# Designing a minibinder against a DUF2147 protein

The target was a DUF2147 domain-containing protein from Hyphomicrobiales.

Target sequence: MMRLVAISLALGLSTSAYAANVPVGVWRTASGKADIRISDCRGAPCATLASLKKPNDKQGRPKLDKRNPDPALRSRPVVGVSLLTEMKADGEGWSGTFYNPDDGRSYAGKIEADDADTLKLRGCVVGFICKTQVLKRVE

Starting binder: NKEELKEEIKEIIEEEFKDDPDVDVDDEELDEVVKGIKSPEEFKEKYKEDIEIAKEFFASMPNFLQ

Folding the sequences together gives this model.
Amino acid sequence: MMRLVAISLALGLSTSAYAANVPVGVWRTASGKADIRISDCRGAPCATLASLKKPNDKQGRPKLDKRNPDPALRSRPVVGVSLLTEMKADGEGWSGTFYNPDDGRSYAGKIEADDADTLKLRGCVVGFICKTQVLKRVE
Amino acid sequence: NKEELKEEIKEIIEEEFKDDPDVDVDDEELDEVVKGIKSPEEFKEKYKEDIEIAKEFFASMPNFLQ
Repeated sequence: MMRLVAISLALGLSTSAYAANVPVGVWRTASGKADIRISDCRGAPCATLASLKKPNDKQGRPKLDKRNPDPALRSRPVVGVSLLTEMKADGEGWSGTFYNPDDGRSYAGKIEADDADTLKLRGCVVGFICKTQVLKRVE
Repeated sequence: NKEELKEEIKEIIEEEFKDDPDVDVDDEELDEVVKGIKSPEEFKEKYKEDIEIAKEFFASMPNFLQ
């Protein structure tokens, strides 16, 4: 009398949708003129302008966020301004809003770390005319 | 047809930005664009200001955030 105990190994397919790691650090633009700080903001990246090679005008005053659409924000220094907001996981990277202080406009923005020291930033005009630049980690 | 229009639009953008190899067209977003466009000429007229904005924005990217 043989007892066949069928142990059904249920392979639970855990579809762990891992969000990409937040690329925390300080990242230098290809021109070398700006550093961007990326932090972990409640599980998503947020970014600020950490430094400029030339942070002051000819009179020694800080460069200002003077093209911001909000008049109340135009007298603030451009260093420290938020550049990436509303970032959400998108494939192996993150998609959200990129603010450009140079023109006071916001664009669709994507970031993706290619490796530990390389970050791609993609900015799109009207969603489909895009340019990608490579930033290098400095911290 | 829509695929032909997409390719014509891509060619327009590639020519406008031929000196910048880092410029590309987001194909999935372009699928939505062609739903509202009937010809390449309509595309050029509707998006000519946005193309100029893109030229200005992309030119500032070497100095990124001045």

All structures and changes in binding were predicted by computation, and none was checked by experiment.

## The paired strand and the first helix

The first design changed binder aspartate 22 to serine and aspartate 24 to asparagine. Both aspartates hydrogen-bonded to the target's backbone, and Asp24 formed a salt bridge with target Arg122. Predicted affinity was far lower than at the start. The backbone pairing survived and new hydrogen bonds appeared, but the salt bridge vanished. Removing two negative charges beside target Arg122 and Lys131 was probably costly.

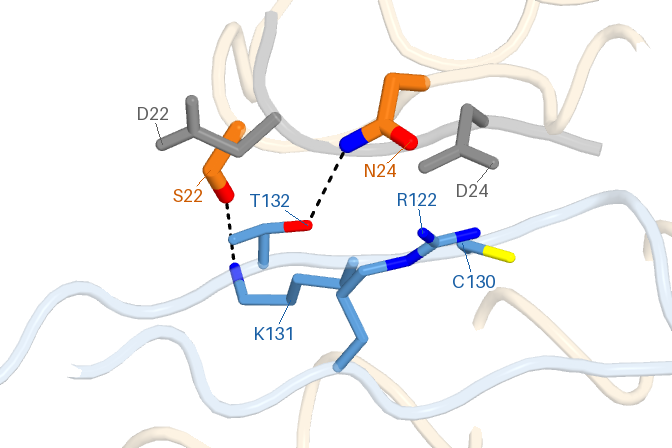
Binder aspartate 22 to serine and aspartate 24 to asparagine near target Arg122 and Lys131, with old side chains gray, new ones orange and target residues blue. Each close-up shows one of several predicted models, with close polar atoms joined by dashes; the text follows the consensus of the predictions, so the two can differ.

Again from the start, isoleucine 13 went to tyrosine and valine 25 to alanine. The isoleucine rested on target Ile129, while the valine hardly reached the target. This design was expected to be a much weaker binder. Both positions kept similar contacts, so the interface offered little explanation.

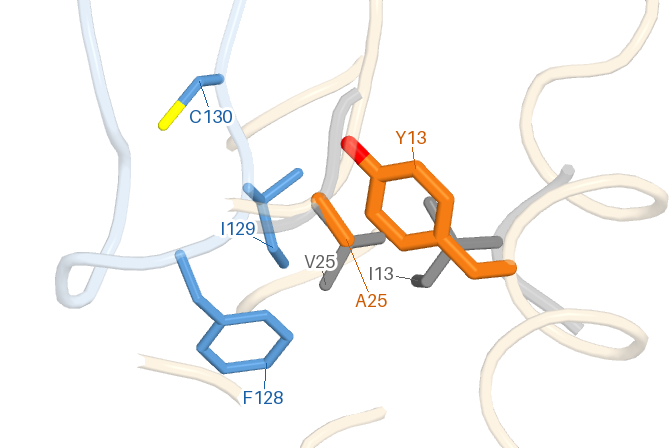
Isoleucine 13 to tyrosine and valine 25 to alanine, near target Phe128 and Ile129.

## The tail and the surroundings of target Phe128

In the binder's tail, asparagine 63 went to alanine and phenylalanine 64 to tryptophan. The former hydrogen-bonded to target Lys33, and the latter lay against target Thr29, Ile36 and Phe98. The pair was predicted to destabilize the starting complex. Tryptophan found other hydrophobic partners, including target Leu49 and Leu83, but these may not have repaid the lost hydrogen bonds to target Ser31, Lys33 and Lys131.

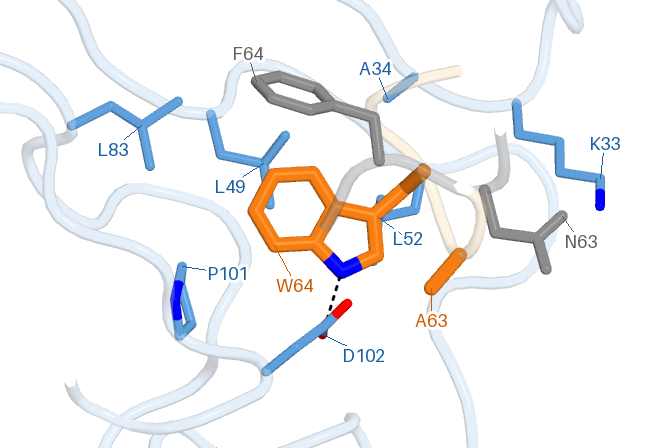
Asparagine 63 to alanine and phenylalanine 64 to tryptophan, near target Lys33, Leu49 and Leu83.

Next came isoleucine 13 to leucine and leucine 65 to asparagine. Ile13 touched target Ile129, and Leu65 touched target Ile36, Leu83 and Pro101. Predicted affinity was higher, and this became the best design so far. Leu13 reached target Phe128 as well as Ile129, whereas Asn65 made only glancing contacts. Broader hydrophobic packing by Leu13 may have helped, though neither mutation was tried alone.

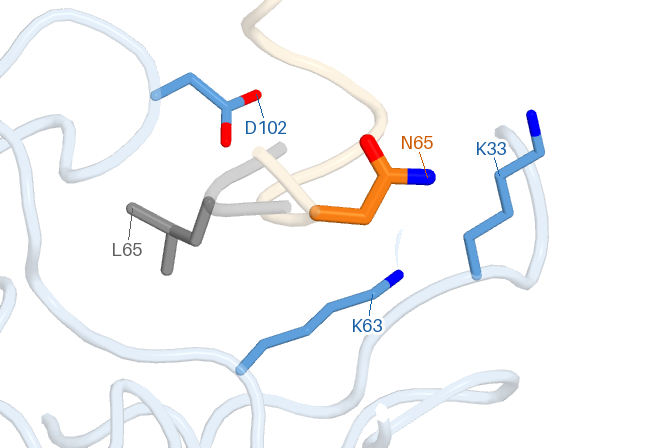
Leucine 65 to asparagine near target Lys33, Lys63 and Asp102, with the old binder overlaid on the new pose.

From that design, leucine 13 went to valine and glutamate 29 to lysine. Both old side chains contacted target Phe128. The mutations were expected to hurt binding. Lys29 kept the glutamate's contacts, but the shorter Val13 lost Phe128 and only grazed target Ile129, suggesting that reach mattered. Added positive charge may also have suited this basic site poorly.

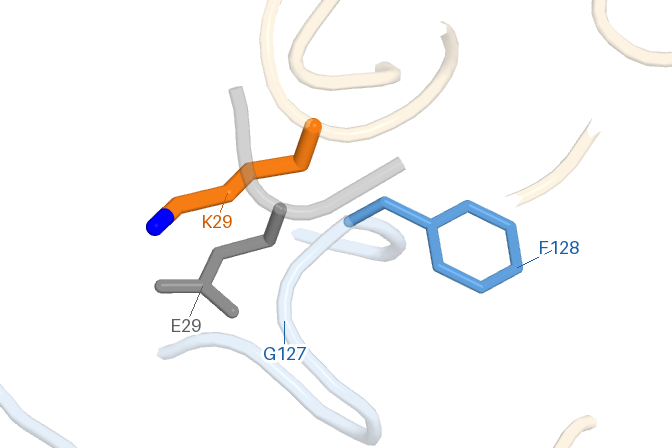
Glutamate 29 to lysine, beside target Gly127 and Phe128.

## The third helix and its neighbours

Another design changed alanine 54 to aspartate and proline 62 to serine, replacing residues that touched target Val125 and Gln133, respectively. By the model, it was far less likely to bind than the best design so far. Ser62 made backbone hydrogen bonds to target Thr29 and Ser31, while Asp54 pressed against target Val125 and Ile129. Stripping water from a charge on that hydrophobic surface was a plausible penalty.

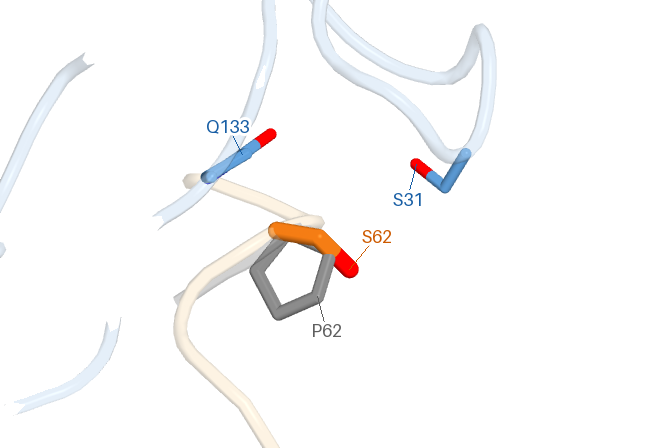
Proline 62 to serine, near target Ser31 and Gln133.

Glutamate 56 to lysine was combined with asparagine 65 to leucine. Glu56 formed a salt bridge with target Arg105, and Asn65 only skimmed the target. Predicted affinity was essentially unchanged, and neither mutation was kept. Lys56 had no stable partner, while Leu65 met target Lys63, Val78 and Asp102. Either both effects were small or they cancelled.

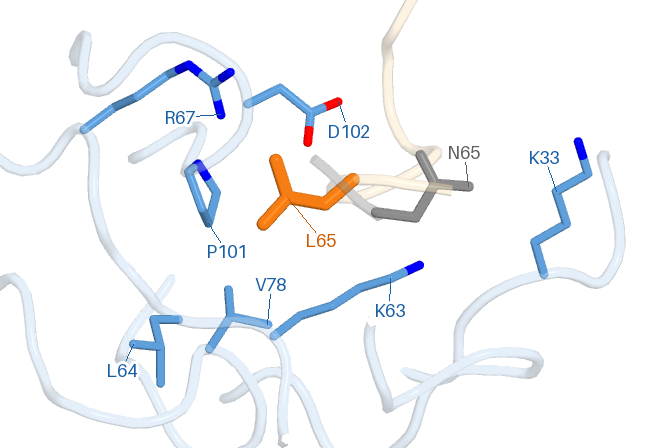
Asparagine 65 to leucine, near target Lys63, Val78 and Asp102.

The same mutation of the loosely engaged Asn65 was then paired with aspartate 50 to glycine, which removed a side chain resting on target Val126. A much weaker binder was predicted. Leu65 settled among hydrophobic target residues, binder Phe64 lost some packing, and Gly50 scarcely met Val126. Since Leu65 had been tolerated before, suspicion fell on glycine, which also tends to loosen helices.

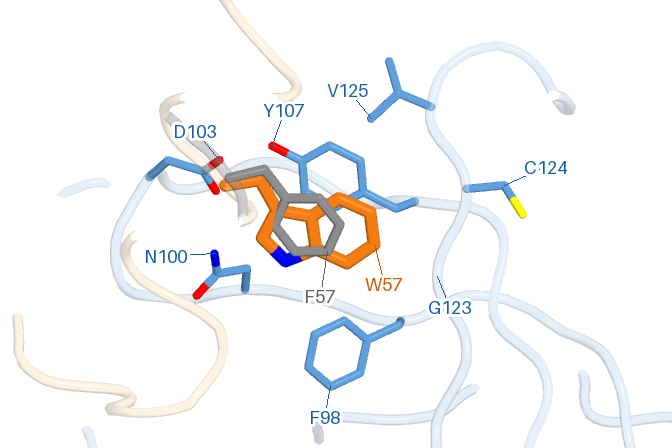
Phenylalanine 57 to tryptophan, near target Phe98, Tyr107 and Val125.



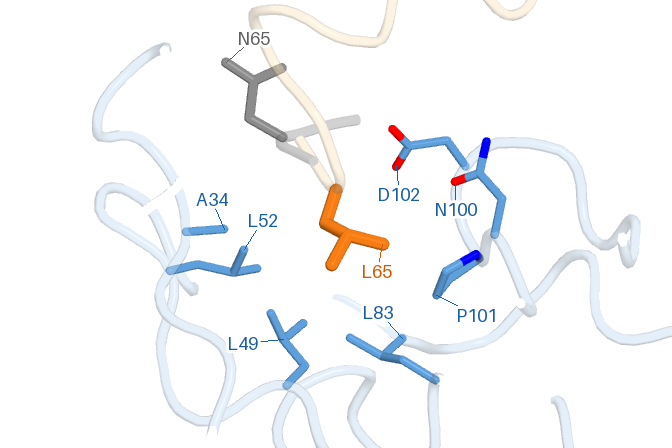
Asparagine 65 to leucine near target Ala34, Leu49 and Leu83, with the old binder overlaid on the new pose.

Between those two Leu65 designs, another had changed phenylalanine 57 to tryptophan and asparagine 63 to histidine. Phe57 sat among target Phe98, Asn100, Tyr107 and Gly123, while Asn63 made little contact. Predicted affinity was lower. Trp57 added target Cys124 and Val125, and His63 leaned on target Lys33, so the contacts did not explain the decline.

After these came phenylalanine 17 to tyrosine and isoleucine 53 to valine. The old residues lay on target Ile129 and Arg105, respectively. The pair was predicted to destabilize the complex. Both contacts persisted, leaving the cause unclear, though a hydroxyl group may have been unwelcome near Ile129.

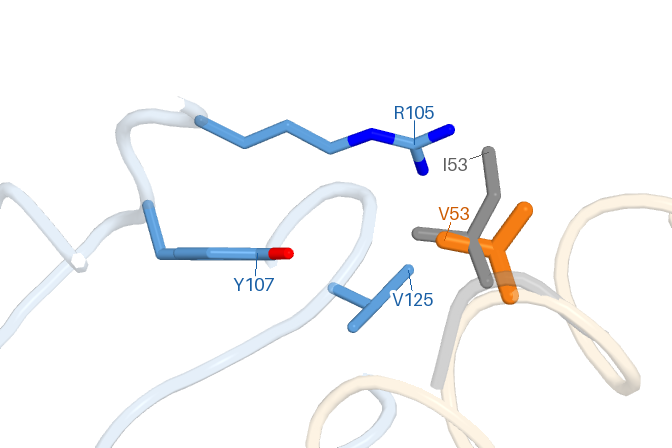
Isoleucine 53 to valine, near target Arg105, Tyr107 and Val125.

Isoleucine 51 to leucine accompanied phenylalanine 57 to threonine. Ile51 only brushed target Ile129, whereas Phe57 occupied the site lined by target Phe98 and Tyr107. Predicted affinity fell sharply. Thr57 hydrogen-bonded to Tyr107 but lost the ring's other partners, and was probably too small to fill the space.

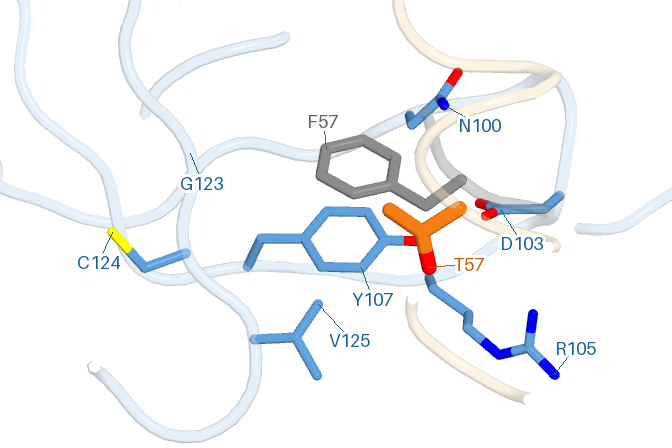
Phenylalanine 57 to threonine, near target Asn100, Tyr107 and Gly123.

The next design changed phenylalanine 57 to leucine and serine 60 to alanine, removing the same ring and a hydroxyl group. The serine had hydrogen-bonded to target Asn100 and touched target Asp102. This was expected to hurt badly. Leu57 reached only target Arg105 and Tyr107, and Ala60 bonded to Asn100 through its backbone. Hydrophobicity alone apparently could not replace the ring's shape, although losing the serine may have contributed.

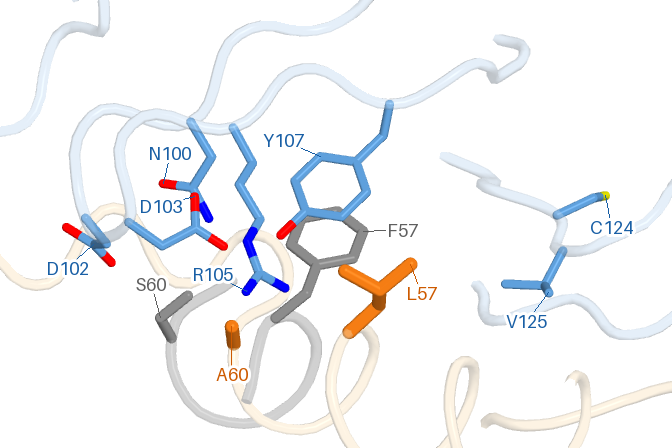
Phenylalanine 57 to leucine and serine 60 to alanine, near target Asn100, Arg105 and Tyr107.

## Along the target's strands and loops

Valine 23 to leucine and alanine 54 to leucine enlarged binder residues that touched target Lys131 and Val125, respectively. The model rated this design far less likely to bind than the best design so far. It could not be placed reliably on the target, so its contacts were unknown. Crowding at either position was one possibility.

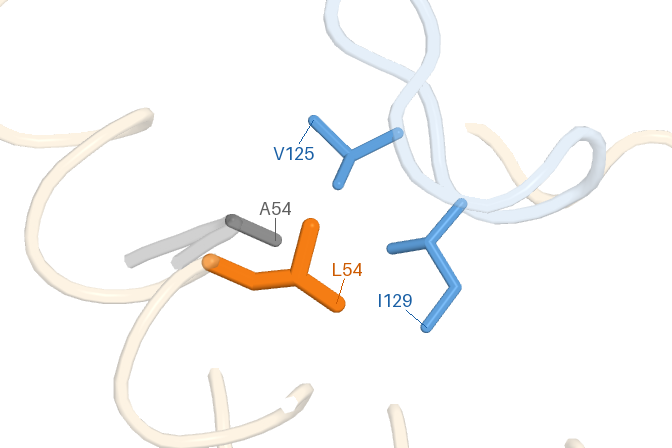
Alanine 54 to leucine, with target Val125 and Ile129.

Valine 23 to isoleucine was tried with serine 60 to histidine. The valine lay along target Lys131, and the serine hydrogen-bonded to target Asn100. Predicted affinity was much lower. Ile23 kept its contact, but His60 lost the hydrogen bond, and binder Phe57 lost target Phe98 and Asn100. The bulkier histidine may have disturbed that neighbouring site.

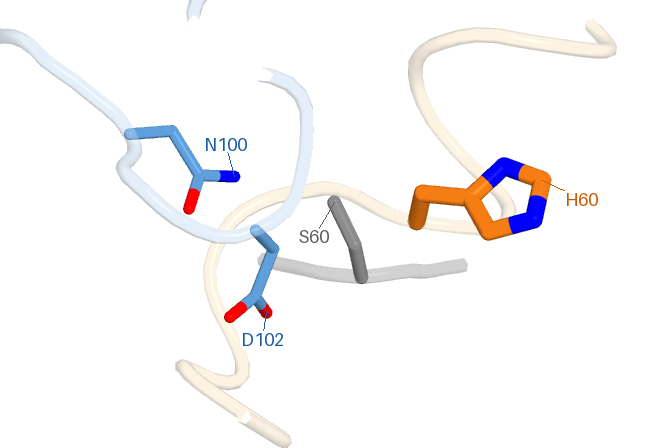
Serine 60 to histidine, beside target Asn100 and Asp102.

Then glutamate 29 went to isoleucine and phenylalanine 43 to glutamine. Both old residues helped surround target Phe128. The mutations were predicted to destabilize the complex greatly. Ile29 preserved the glutamate's contacts, but Gln43 made no lasting contact, and binder Phe17 and Tyr47 each lost a hydrophobic partner. A polar residue probably weakened the cluster around Phe128.

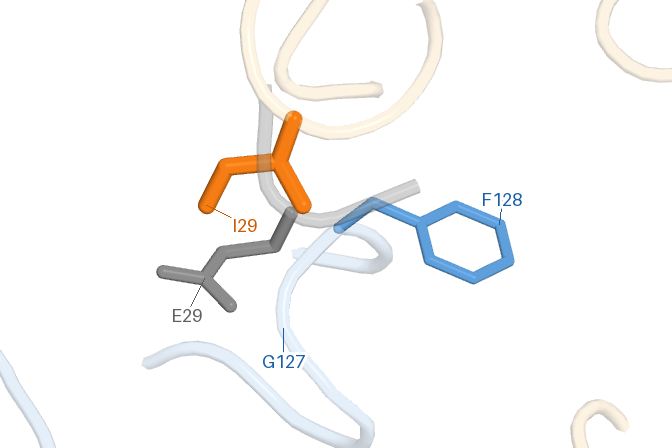
Glutamate 29 to isoleucine, beside target Gly127 and Phe128.

## The tail and the charged contacts

Glutamate 56 to lysine returned, now with proline 62 to leucine. Glu56 paired with target Arg105, and Pro62 touched only target Gln133. This design was expected to be a stronger binder and became the best design so far. Lys56 again lacked a stable partner, but Leu62 added target Thr29, Phe98 and Leu121. That largely hydrophobic packing was the likelier source of the gain, since the earlier Lys56 design had shown none, though Leu62 was never tried alone.

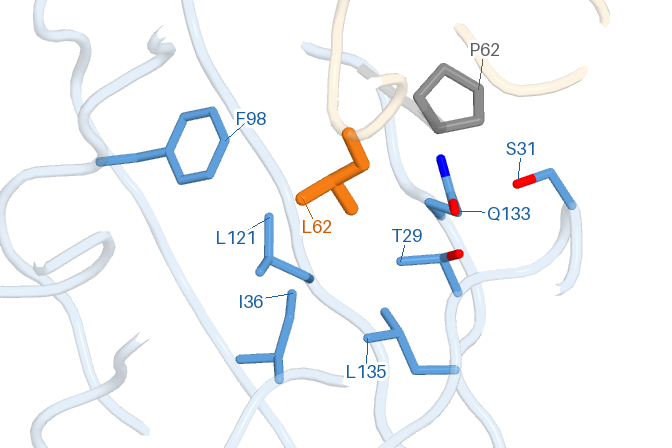
Proline 62 to leucine, near target Thr29, Phe98, Leu121 and Gln133.

On this new background, valine 25 went to aspartate and glutamine 66 to glutamate. Val25 grazed target Arg122 and Phe128, while Gln66 touched target Lys63 and Lys66 and made two hydrogen bonds. Predicted affinity stayed about level, and the mutations were dropped. Asp25 made a backbone hydrogen bond to Arg122, and Glu66 formed a salt bridge with target Lys66, perhaps just offsetting the glutamine's lost contacts.

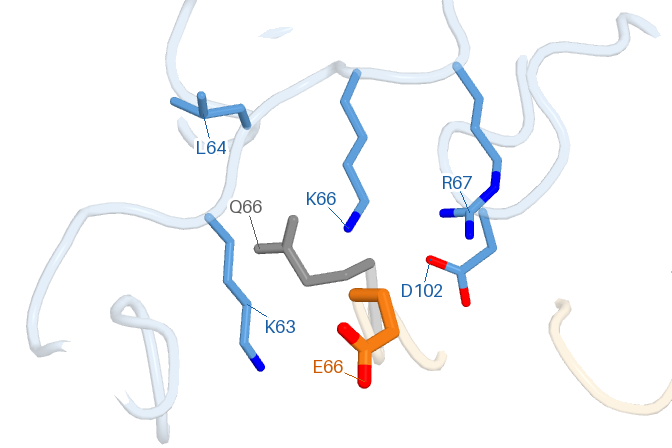
Binder glutamine 66 to glutamate, near target Lys63, Lys66 and Asp102.

## The whole interface

The best design overall carried isoleucine 13 to leucine, glutamate 56 to lysine, proline 62 to leucine and leucine 65 to asparagine. Its predicted affinity was far higher than the start's, and its interface was modelled with confidence.

Final binder: NKEELKEEIKEILEEEFKDDPDVDVDDEELDEVVKGIKSPEEFKEKYKEDIEIAKKFFASMLNFNQ

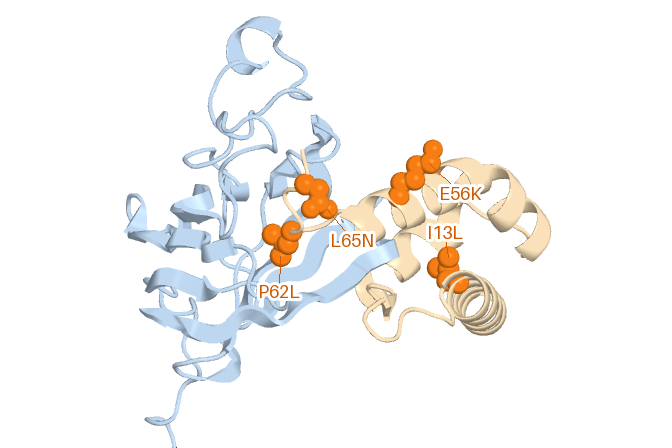
The final complex, with the target pale blue, the binder pale orange and side chains that differ from the start as orange spheres.

The predictions favored a binder that enclosed target Phe128 and Ile129 with hydrophobic side chains, notably Leu13, Phe17 and Phe43. Beside these, the binder paired its backbone with the target's strand and used Asp20, Asp24 and Asp26 to meet target Lys131, Arg122 and Lys110. Further along the binder, the predictions favored a small alanine at 54, phenylalanine at 57 against target Phe98 and Tyr107, serine at 60 for target Asn100, leucine at 62 reaching target Leu121, and phenylalanine at 64.

Because mutations came in pairs, each preference remained an inference. The predictions argued against neutralizing the binder's acidic strand region, putting polar groups into its hydrophobic contacts, placing glycine at 50, enlarging 54 or 60, and changing the size of Phe57. Extra contacts alone did not ensure higher predicted affinity, as both tryptophan designs showed.